# Editing an antibody against acylphosphatase

The surface of acylphosphatase covered by this antibody Fv was made mostly of two helices and their neighbouring loops. It mixed aromatic and aliphatic side chains with charges of both signs.

Target sequence: MGIPDIRMLISVEFEVFGHVQGCYFTKYTRDLCTKAGIKGWVKNSKQGTIIGKIQGPKEEVNRMIDWLSKEGSPGCQIEKCILQNTTTLNRLDYKDFAIRF

Starting antibody: VH: QVQLVQSGAEVKKPGASVKVSCKASGYTFSRFPINWMRQAPGQGLEWMGWIHPGLRLTTYADKFQGRVTFTLDTSISTAYMELSRLRSDDTAVYYCARQGKEGPREPIFVGIWGQGTLVTVSS VL: DVVMTQSPLSLPVTLGQPASISCRSSQSLLDDDGDNFLHWYLQKPGQSPQLLIYLASNRASGVPDRFSGSGSGTDFTLKISRVEAEDVGVYYCMQQDLLTGTFGQGTKLEIK

This is the structural model for those sequences.
């Protein structure tokens, strides 16, 4: 007999460093998050990094974090990814996933 | 060296299913989507969809939704395409292809193709 | 659904002469960053397709400079400045972004 599945929602802020702008990083992040049901936002920062906030079920968010940290869009070069303000949520703060400017 | 090697030709009857394999080598399998296409004899190419191994995400072209399933065996770096309820007009060469070519900053496109797998559906 | 229409469908060409292939999409392929998500492939006889041009105008690695792509929005053109024997095959345009893809019908280039 298994324990009932409880989907824990988490919120994570991220910043990706490296040669990460000009290679469709924000478009990839939006499209993949949308497909995965992850909500939040992403943008190109003035400092040349990619920043954003992702919210959703823990498993899906963790897979997206791995992508942001290790893979990124084709042709990018990730130096590091910093995660901040990881919290659990009772409900999502966003209705969709959007690129901000 | 990036390589995609597909399973051999198959002959099927209408109503059956077929499962085509695509073994990847020379790169980190989880990092790149695998796309599936097909080409009926004397006809053009059709895009069937893709699967992202690391994200566990799939997209199926509308024409194939409900009949096609993409799966993976990550232990052997292999993607599978299964097409069910086969009809004679499903006779085609089926291709897998990896997104992008080897090299920095390749944009969104399908660049590394398998050799193709002929599936013949006949009574 | 995006519909991709190529013309001509058959293109006989004399060696050394130019060739031009048109591709039209039912929807604009220009994204917010100013890139057109339109790619060109060549399928030589008996081979898998190979990429020629990506994002409308960029030649893929190893593709000779006699191949060029142009166009924006809904209308795109592939040009071969001087056709060589190895250029025989079927040329496809393809709309593809991360989530969707659609091929044109193909243009069969033959040496007459």
């Amino acid at each position: 007999m298994g324990i009932p599945d409880i989907r824990m929602l988490i919120s994570v802020e991220f910043e990706v460093f490296g040669h990460v702008q000009g290679c469709y990083f924000t478009k990839y992040t939006r499209d993949l998050c949308t497909k995965a049901g992850i909500k939040g936002w992403v943008k190109n920062s003035k400092q040349g990094t990619i920043i954003g906030k992702i919210q959703g079920p823990k498993e899906e968010v963790n897979r997206m974090i791995d992508w942001l940290s290790k893979e990124g869009s084709p042709g990018c070069q990730i130096e590091k990814c910093i995660l901040q303000n990881t919290t659990t949520l009772n409900r999502l703060d966003y209705k969709d996933f959007a690129i901000r400017f | 060296q990036v390589q995609l090697v597909q399973s051999g030709a198959e002959v099927k009857k209408p109503g059956a299913s077929v499962k085509v394999s695509c073994k990847a080598s020379g790169y980190t399998f989880s990092r790149f989507p695998i796309n599936w296409m097909r080409q009926a004899p004397g006809q053009g190419l059709e895009w069937m969809g893709w699967i992202h191994p690391g994200l566990r995400l799939t997209t199926y072209a509308d024409k194939f939704q409900g009949r096609v399933t993409f799966t993976l065996d990550t232990s052997i770096s292999t993607a599978y395409m299964e097409l069910s309820r086969l009809r004679s007009d499903d006779t085609a060469v089926y291709y897998c292809a990896r997104q992008g070519k080897e090299g920095p900053r390749e944009p969104i496109f399908v660049g590394i193709w398998g050799q193709g797998t002929l599936v013949t559906v006949s009574s | 659904d995006v519909v991709m229409t190529q013309s001509p469908l058959s293109l006989p060409v004399t060696l050394g002469q130019p060739a031009s292939i048109s591709c039209r999409s039912s929807q604009s392929l220009l994204d917010d960053d100013g890139d057109n998500f339109l790619h060109w492939y060549l399928q030589k006889p008996g081979q898998s397709p190979q990429l020629l041009i990506y994002l409308a105008s960029n030649r893929a690695s190893g593709v000779p400079d006699r191949f060029s792509g142009s166009g924006s929005g809904t209308d795109f053109t592939l040009k071969i400045s001087r056709v060589e024997a190895e250029d025989v095959g079927v040329y496809y345009c393809m709309q593809q972004d991360l989530l969707t893809g659609t091929f044109g019908q193909g243009t069969k280039l033959e040496i007459k």

All structures and binding outcomes described here were computed, not measured. Numbering runs sequentially along each chain, without an antibody scheme. Antibody residues are marked heavy or light, and unmarked residues belong to the target.

At the start, heavy CDR-H2 lay against both helices, heavy CDR-H3 reached Y24, Y28 and G75, and the light chain covered the stretch from Y24 to L32. Each trial edited the baseline, meaning the best design so far.

## Trial 1: heavy L to D at position 55, light D to T at position 35

Heavy L55 nestled among L32, R63, M64 and W67, while light D35 touched Y24 and hydrogen-bonded to it. The variant was predicted to bind far more weakly than the baseline. It could not be placed reliably on the target. Putting a charge in a largely hydrophobic pocket was a likely cost, although the light edit may also have mattered.

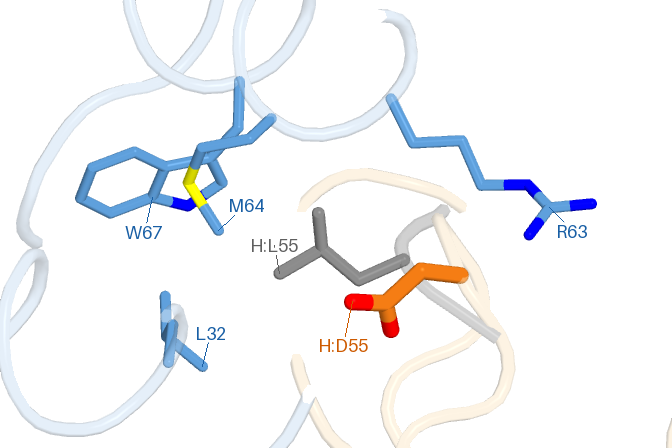
Heavy L to D at position 55, overlaid on the earlier pose, with the old side chain gray, the new one orange and target L32, R63, M64 and W67 blue. Only one of the repeated predictions is pictured each time, with dashes for its possible hydrogen bonds; the discussion ignores those that don't recur across predictions.

## Trial 2: heavy T to I at position 58

Heavy T58 hydrogen-bonded to K35 through its backbone. Isoleucine scored about level with the baseline and was not kept. The bond persisted, as suits a main-chain contact, and new polar contacts elsewhere, with K70 and K27, brought no evident benefit.

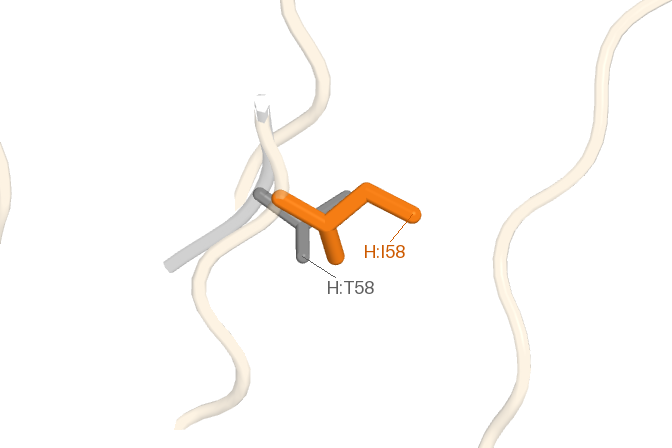
Heavy T to I at position 58, with no target residue near enough to draw.

## Trial 3: light F to Y at position 37

Light F37 rested against Y24 and K27. Tyrosine came out behind in the prediction. Its ring kept only K27, and the heavy H52 bond to E71 disappeared, although light D31 gained salt bridges to K27 and R30. The added hydroxyl may have fitted poorly and shifted the antibody.

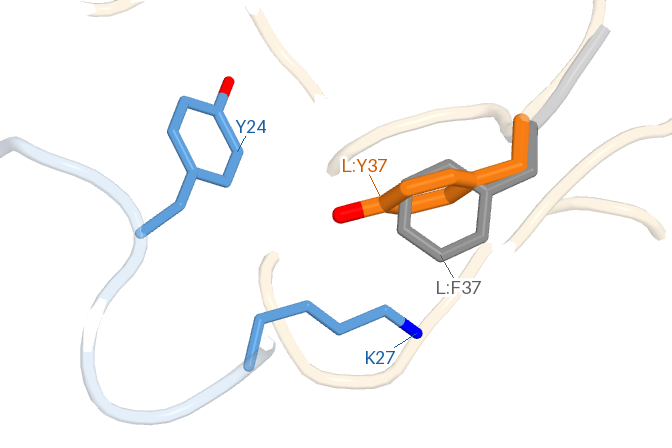
Light F to Y at position 37 beside Y24 and K27, with the old antibody overlaid on the new pose.

## Trial 4: heavy G to D at position 54

Heavy G54 only grazed R63. With aspartate there, the design scored below the baseline. The new carboxylate sat near E71, which lost its hydrogen bond to heavy H52. Repulsion between the two acids was a plausible cause.

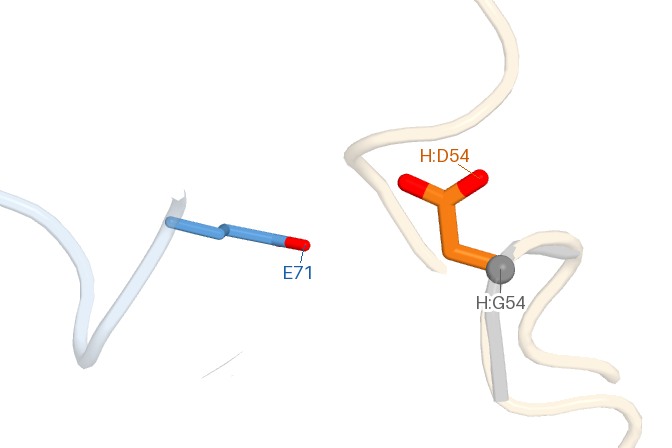
Heavy G to D at position 54, shown with E71.

## Trial 5: light L to I at position 98, light L to G at position 99

In CDR-L3, light L98 contacted Y28 and L32, and light L99 contacted D31. The pair of edits was predicted to bind more weakly. Isoleucine added K27 and D31 to its neighbours, but glycine merely brushed K35, and heavy T58 lost its backbone bond. Removing a whole side chain may have outweighed the gains, though neither edit was tested alone.

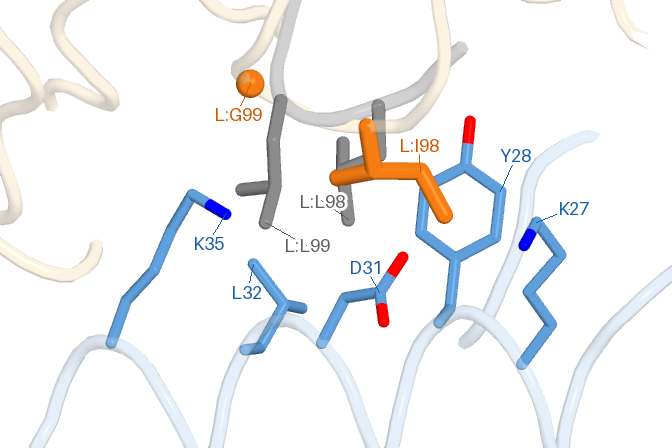
Light L to I at position 98 and L to G at position 99, with K27, Y28, D31, L32 and K35.

## Trial 6: heavy P to F at position 33

Heavy P33, in CDR-H1, had no lasting contact with the target. Phenylalanine came out ahead in the prediction and entered the baseline. Its ring reached L32, probably extending the hydrophobic patch covered by heavy L55, even as light F37 lost touch with K27.

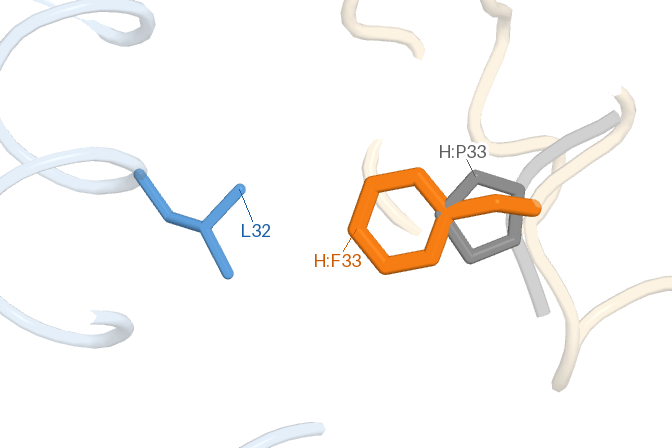
Heavy P to F at position 33, shown with L32.

## Trial 7: heavy Q to R at position 99

Heavy Q99, in CDR-H3, made only glancing contact with P74. Arginine scored above the baseline and was carried forward. It settled against P74 without forming a salt bridge to the target, so its longer reach was the likelier source of the gain.

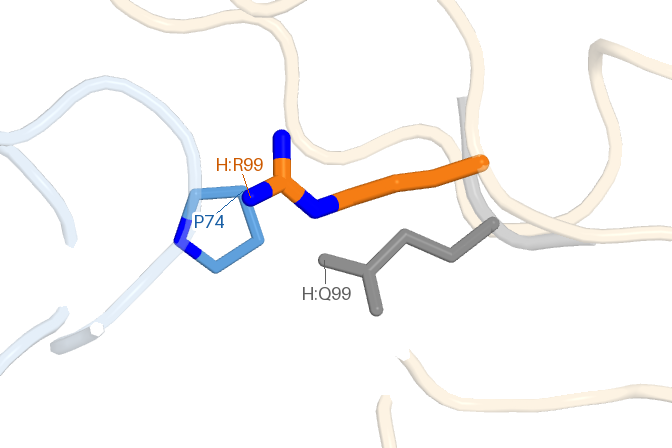
Heavy Q to R at position 99, shown with P74.

## Trial 8: heavy R to Q at position 56, light L to K at position 98

Heavy R56 leaned on R63, while light L98 now lay across Y28, D31 and L32. The variant came out far behind in the prediction. Glutamine still touched R63, but heavy L55 no longer did, and lysine retained only D31. Lost nonpolar contact with Y28 and L32 offered one explanation, though the two edits could not be separated.

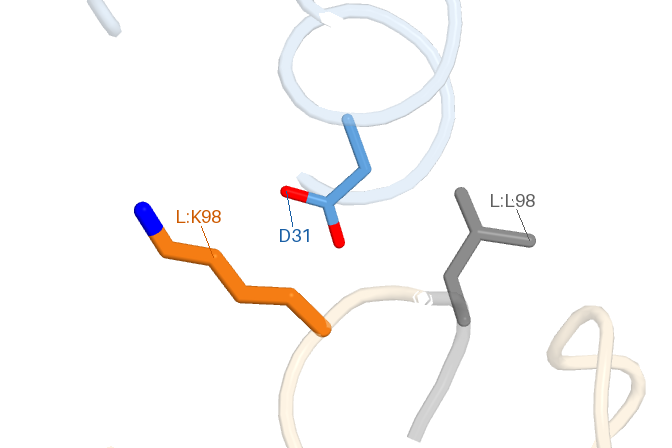
Light L to K at position 98 beside D31, with the old antibody overlaid on the new pose.

## Trial 9: light D to E at position 33, light F to W at position 37

In CDR-L1, light D33 skimmed Y24 and light F37 pressed against it. The variant was predicted to bind more tightly, and both edits joined the baseline. Both new side chains lay against Y24, and the glutamate formed a salt bridge with K27. Light D32 also paired with K27, and light D31 hydrogen-bonded to Y24. The loop as a whole seemed to fit better, with acids facing the lysine and a broader ring against the tyrosine.

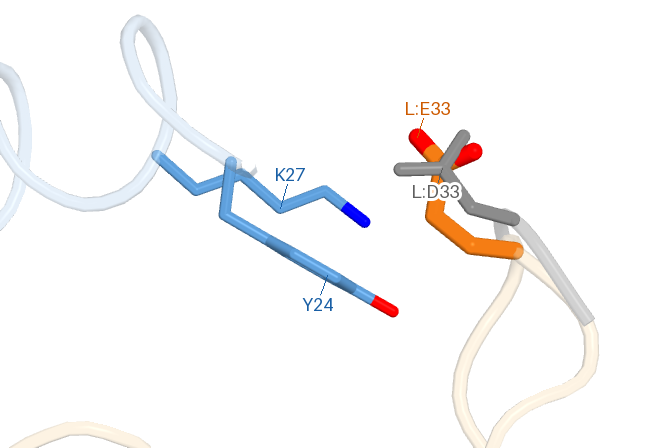
Light D to E at position 33, shown with Y24 and K27.

## Trial 10: heavy L to Y at position 55, heavy P to G at position 104

Heavy L55 occupied the pocket of L32, R63, M64 and W67, and heavy P104 touched C23 and G75. This combination scored far below the baseline. No dependable binding arrangement emerged. Tyrosine may have been too bulky for the pocket, glycine may have loosened CDR-H3, or both.

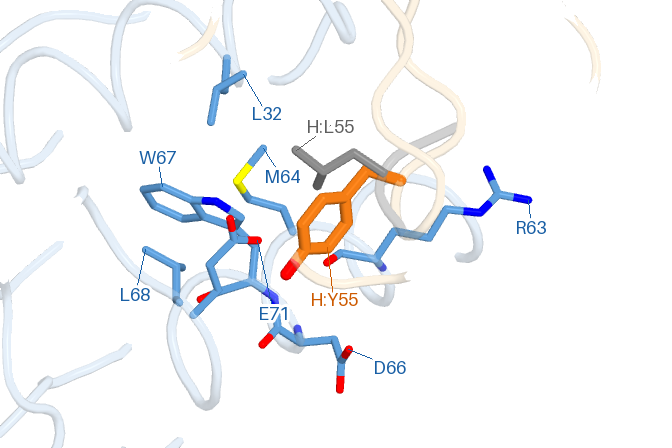
Heavy L to Y at position 55, overlaid on the earlier pose among residues including L32, R63, M64 and W67.

## Trial 11: heavy H to K at position 52

Heavy H52 hydrogen-bonded to E71. The lysine variant was predicted to bind far more weakly. It did form a salt bridge with E71, but light L99 lost contact with Y28 and L32. The bridge may not have repaid the cost of stripping water from a flexible, charged side chain and disturbing packing elsewhere.

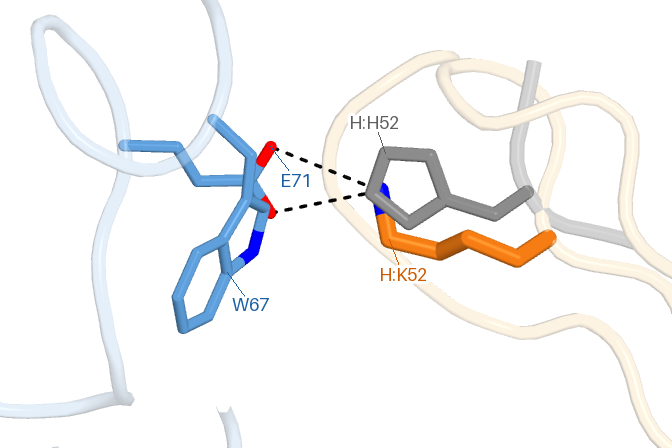
Heavy H to K at position 52, shown with W67 and E71.

## Trial 12: heavy P to T at position 104, heavy I to M at position 108

Heavy P104 sat against C23 and G75, while heavy I108 by now scarcely reached Y28. The variant scored above the baseline, and both edits were kept. Threonine made a main-chain hydrogen bond with the backbone of G75, whereas methionine found no stable partner. Replacing proline frees a backbone NH and relaxes the loop's geometry, which may have allowed this bond, but neither edit was isolated.

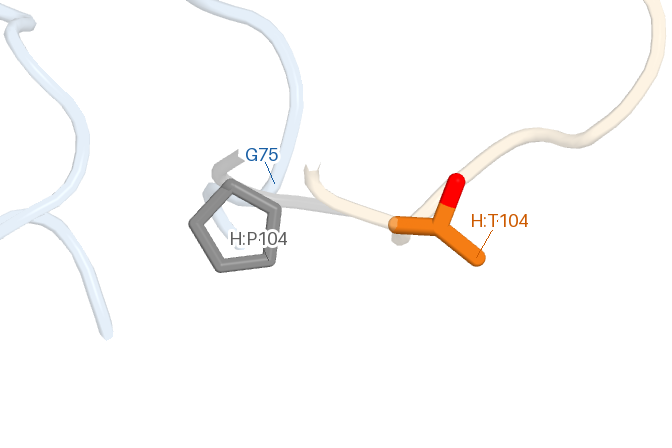
Heavy P to T at position 104 beside G75, with the old antibody overlaid on the new pose.

## Trial 13: heavy T to Q at position 58

Heavy T58 still held K35 through its backbone. Glutamine left the prediction essentially unchanged, so threonine stayed. The bond survived again, suggesting that the side chain here mattered little.

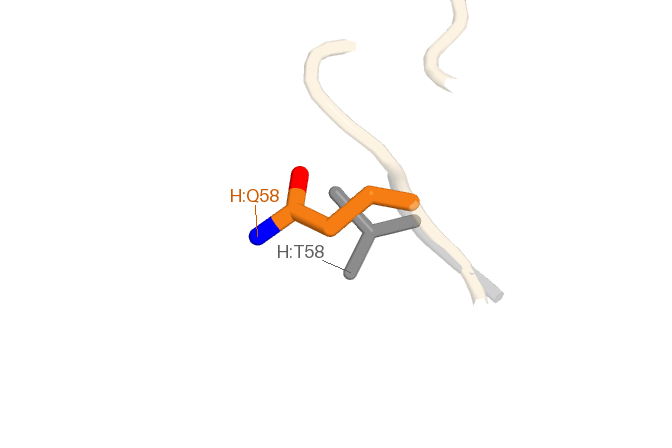
Heavy T to Q at position 58, with no target residue within drawing range.

## Trial 14: light E to D at position 33

Light E33 touched Y24 and formed a salt bridge with K27. Restoring aspartate scored about even with the baseline, which kept glutamate. The shorter acid made both contacts too. This pointed to light W37 as the more important change in trial 9.

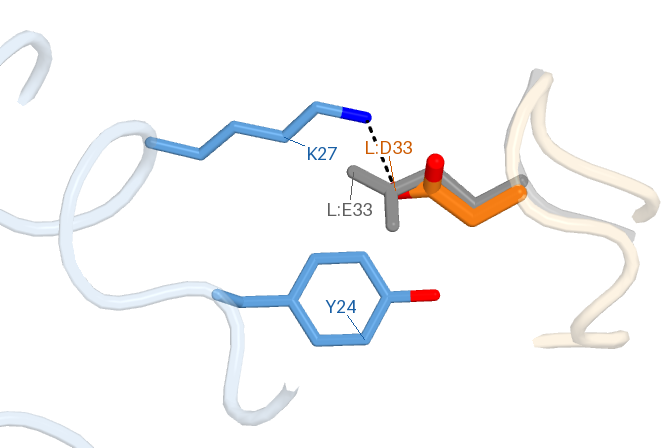
Light E to D at position 33, shown with Y24 and K27.

## Trial 15: heavy G to E at position 54

Heavy G54 remained in marginal contact with R63. Glutamate came out behind in the prediction. It approached D66, much as aspartate had approached E71. Charge repulsion fitted both results, although a need for glycine's small size or flexibility would also have explained them.

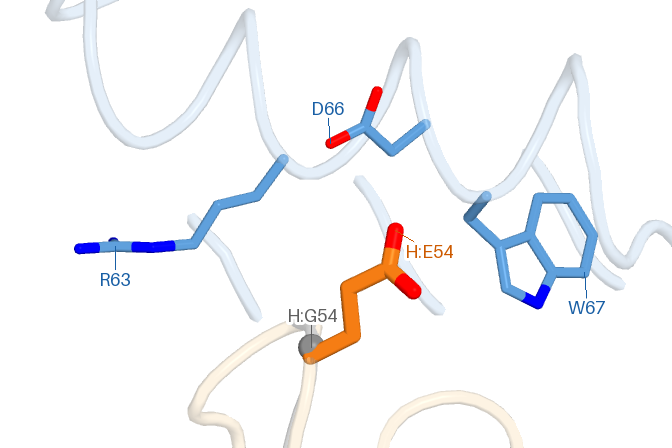
Heavy G to E at position 54, shown with R63, D66 and W67.

## Trial 16: heavy S to N at position 30, light W to L at position 37

Heavy S30 had no persistent target contact, and light W37 lay against Y24. The variant was predicted to bind more weakly. Asparagine likewise found no partner, leucine hardly reached Y24, and light E33 lost its salt bridge with K27. Loss of the broad ring was the likelier cause, though the heavy edit could not be excluded.

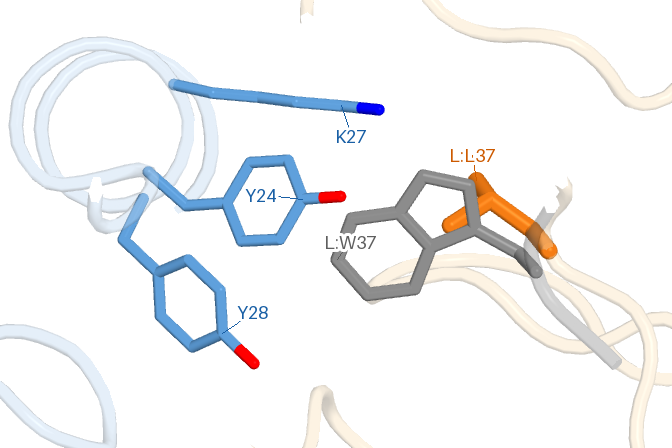
Light W to L at position 37, shown with Y24, K27 and Y28.

## Trial 17: heavy F to H at position 33, heavy L to I at position 55

Heavy F33 and heavy L55 both touched L32, and the leucine also met R63, M64 and W67. The variant scored far below the baseline. Histidine made no steady contact, isoleucine lost R63, and heavy T58 lost its bond to K35. A smaller, more polar ring and a differently branched side chain may together have spoiled the hydrophobic fit.

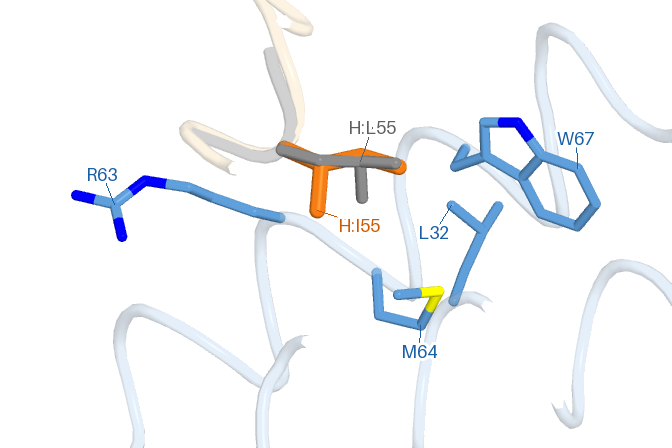
Heavy L to I at position 55, shown with L32, R63, M64 and W67.

## The resulting design

The best design came from trial 12 and was predicted to bind far more tightly than the starting antibody, with a confidently modelled interface. Its heavy chain carried P to F at position 33, Q to R at position 99, P to T at position 104 and I to M at position 108. Its light chain carried D to E at position 33 and F to W at position 37.

Final antibody: VH: QVQLVQSGAEVKKPGASVKVSCKASGYTFSRFFINWMRQAPGQGLEWMGWIHPGLRLTTYADKFQGRVTFTLDTSISTAYMELSRLRSDDTAVYYCARRGKEGTREPMFVGIWGQGTLVTVSS VL: DVVMTQSPLSLPVTLGQPASISCRSSQSLLDDEGDNWLHWYLQKPGQSPQLLIYLASNRASGVPDRFSGSGSGTDFTLKISRVEAEDVGVYYCMQQDLLTGTFGQGTKLEIK

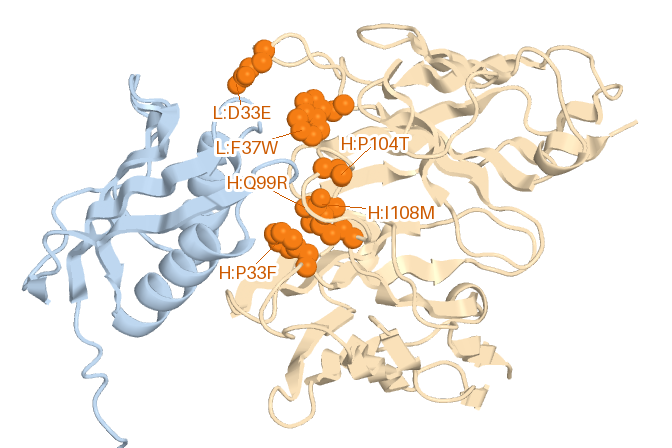
The whole final complex, with the target pale blue, the antibody pale orange and the side chains changed from the start as orange spheres.

## What this target wanted from a binder

The predictions favored well-fitted hydrophobic cover over L32, M64 and W67, supplied by heavy L55 with heavy F33 alongside. Light L98 and light L99 continued that cover over Y28. Around Y24 and K27, they favored tryptophan at light position 37 amid acidic residues, with either acid serving at light position 33.

At P74 and G75, the favored design offered a long side chain, heavy R99, and a backbone able to hydrogen-bond at heavy position 104. Histidine at heavy position 52 suited E71, while heavy position 58 tolerated each side chain tried.

The predictions argued against acids at heavy position 54, lysine at heavy position 52 and tyrosine at light position 37. Every variant that replaced heavy L55 fell far behind, and those that replaced the CDR-L3 leucines also lost ground. Those edits always came in pairs, but preserving these leucines was the safer choice.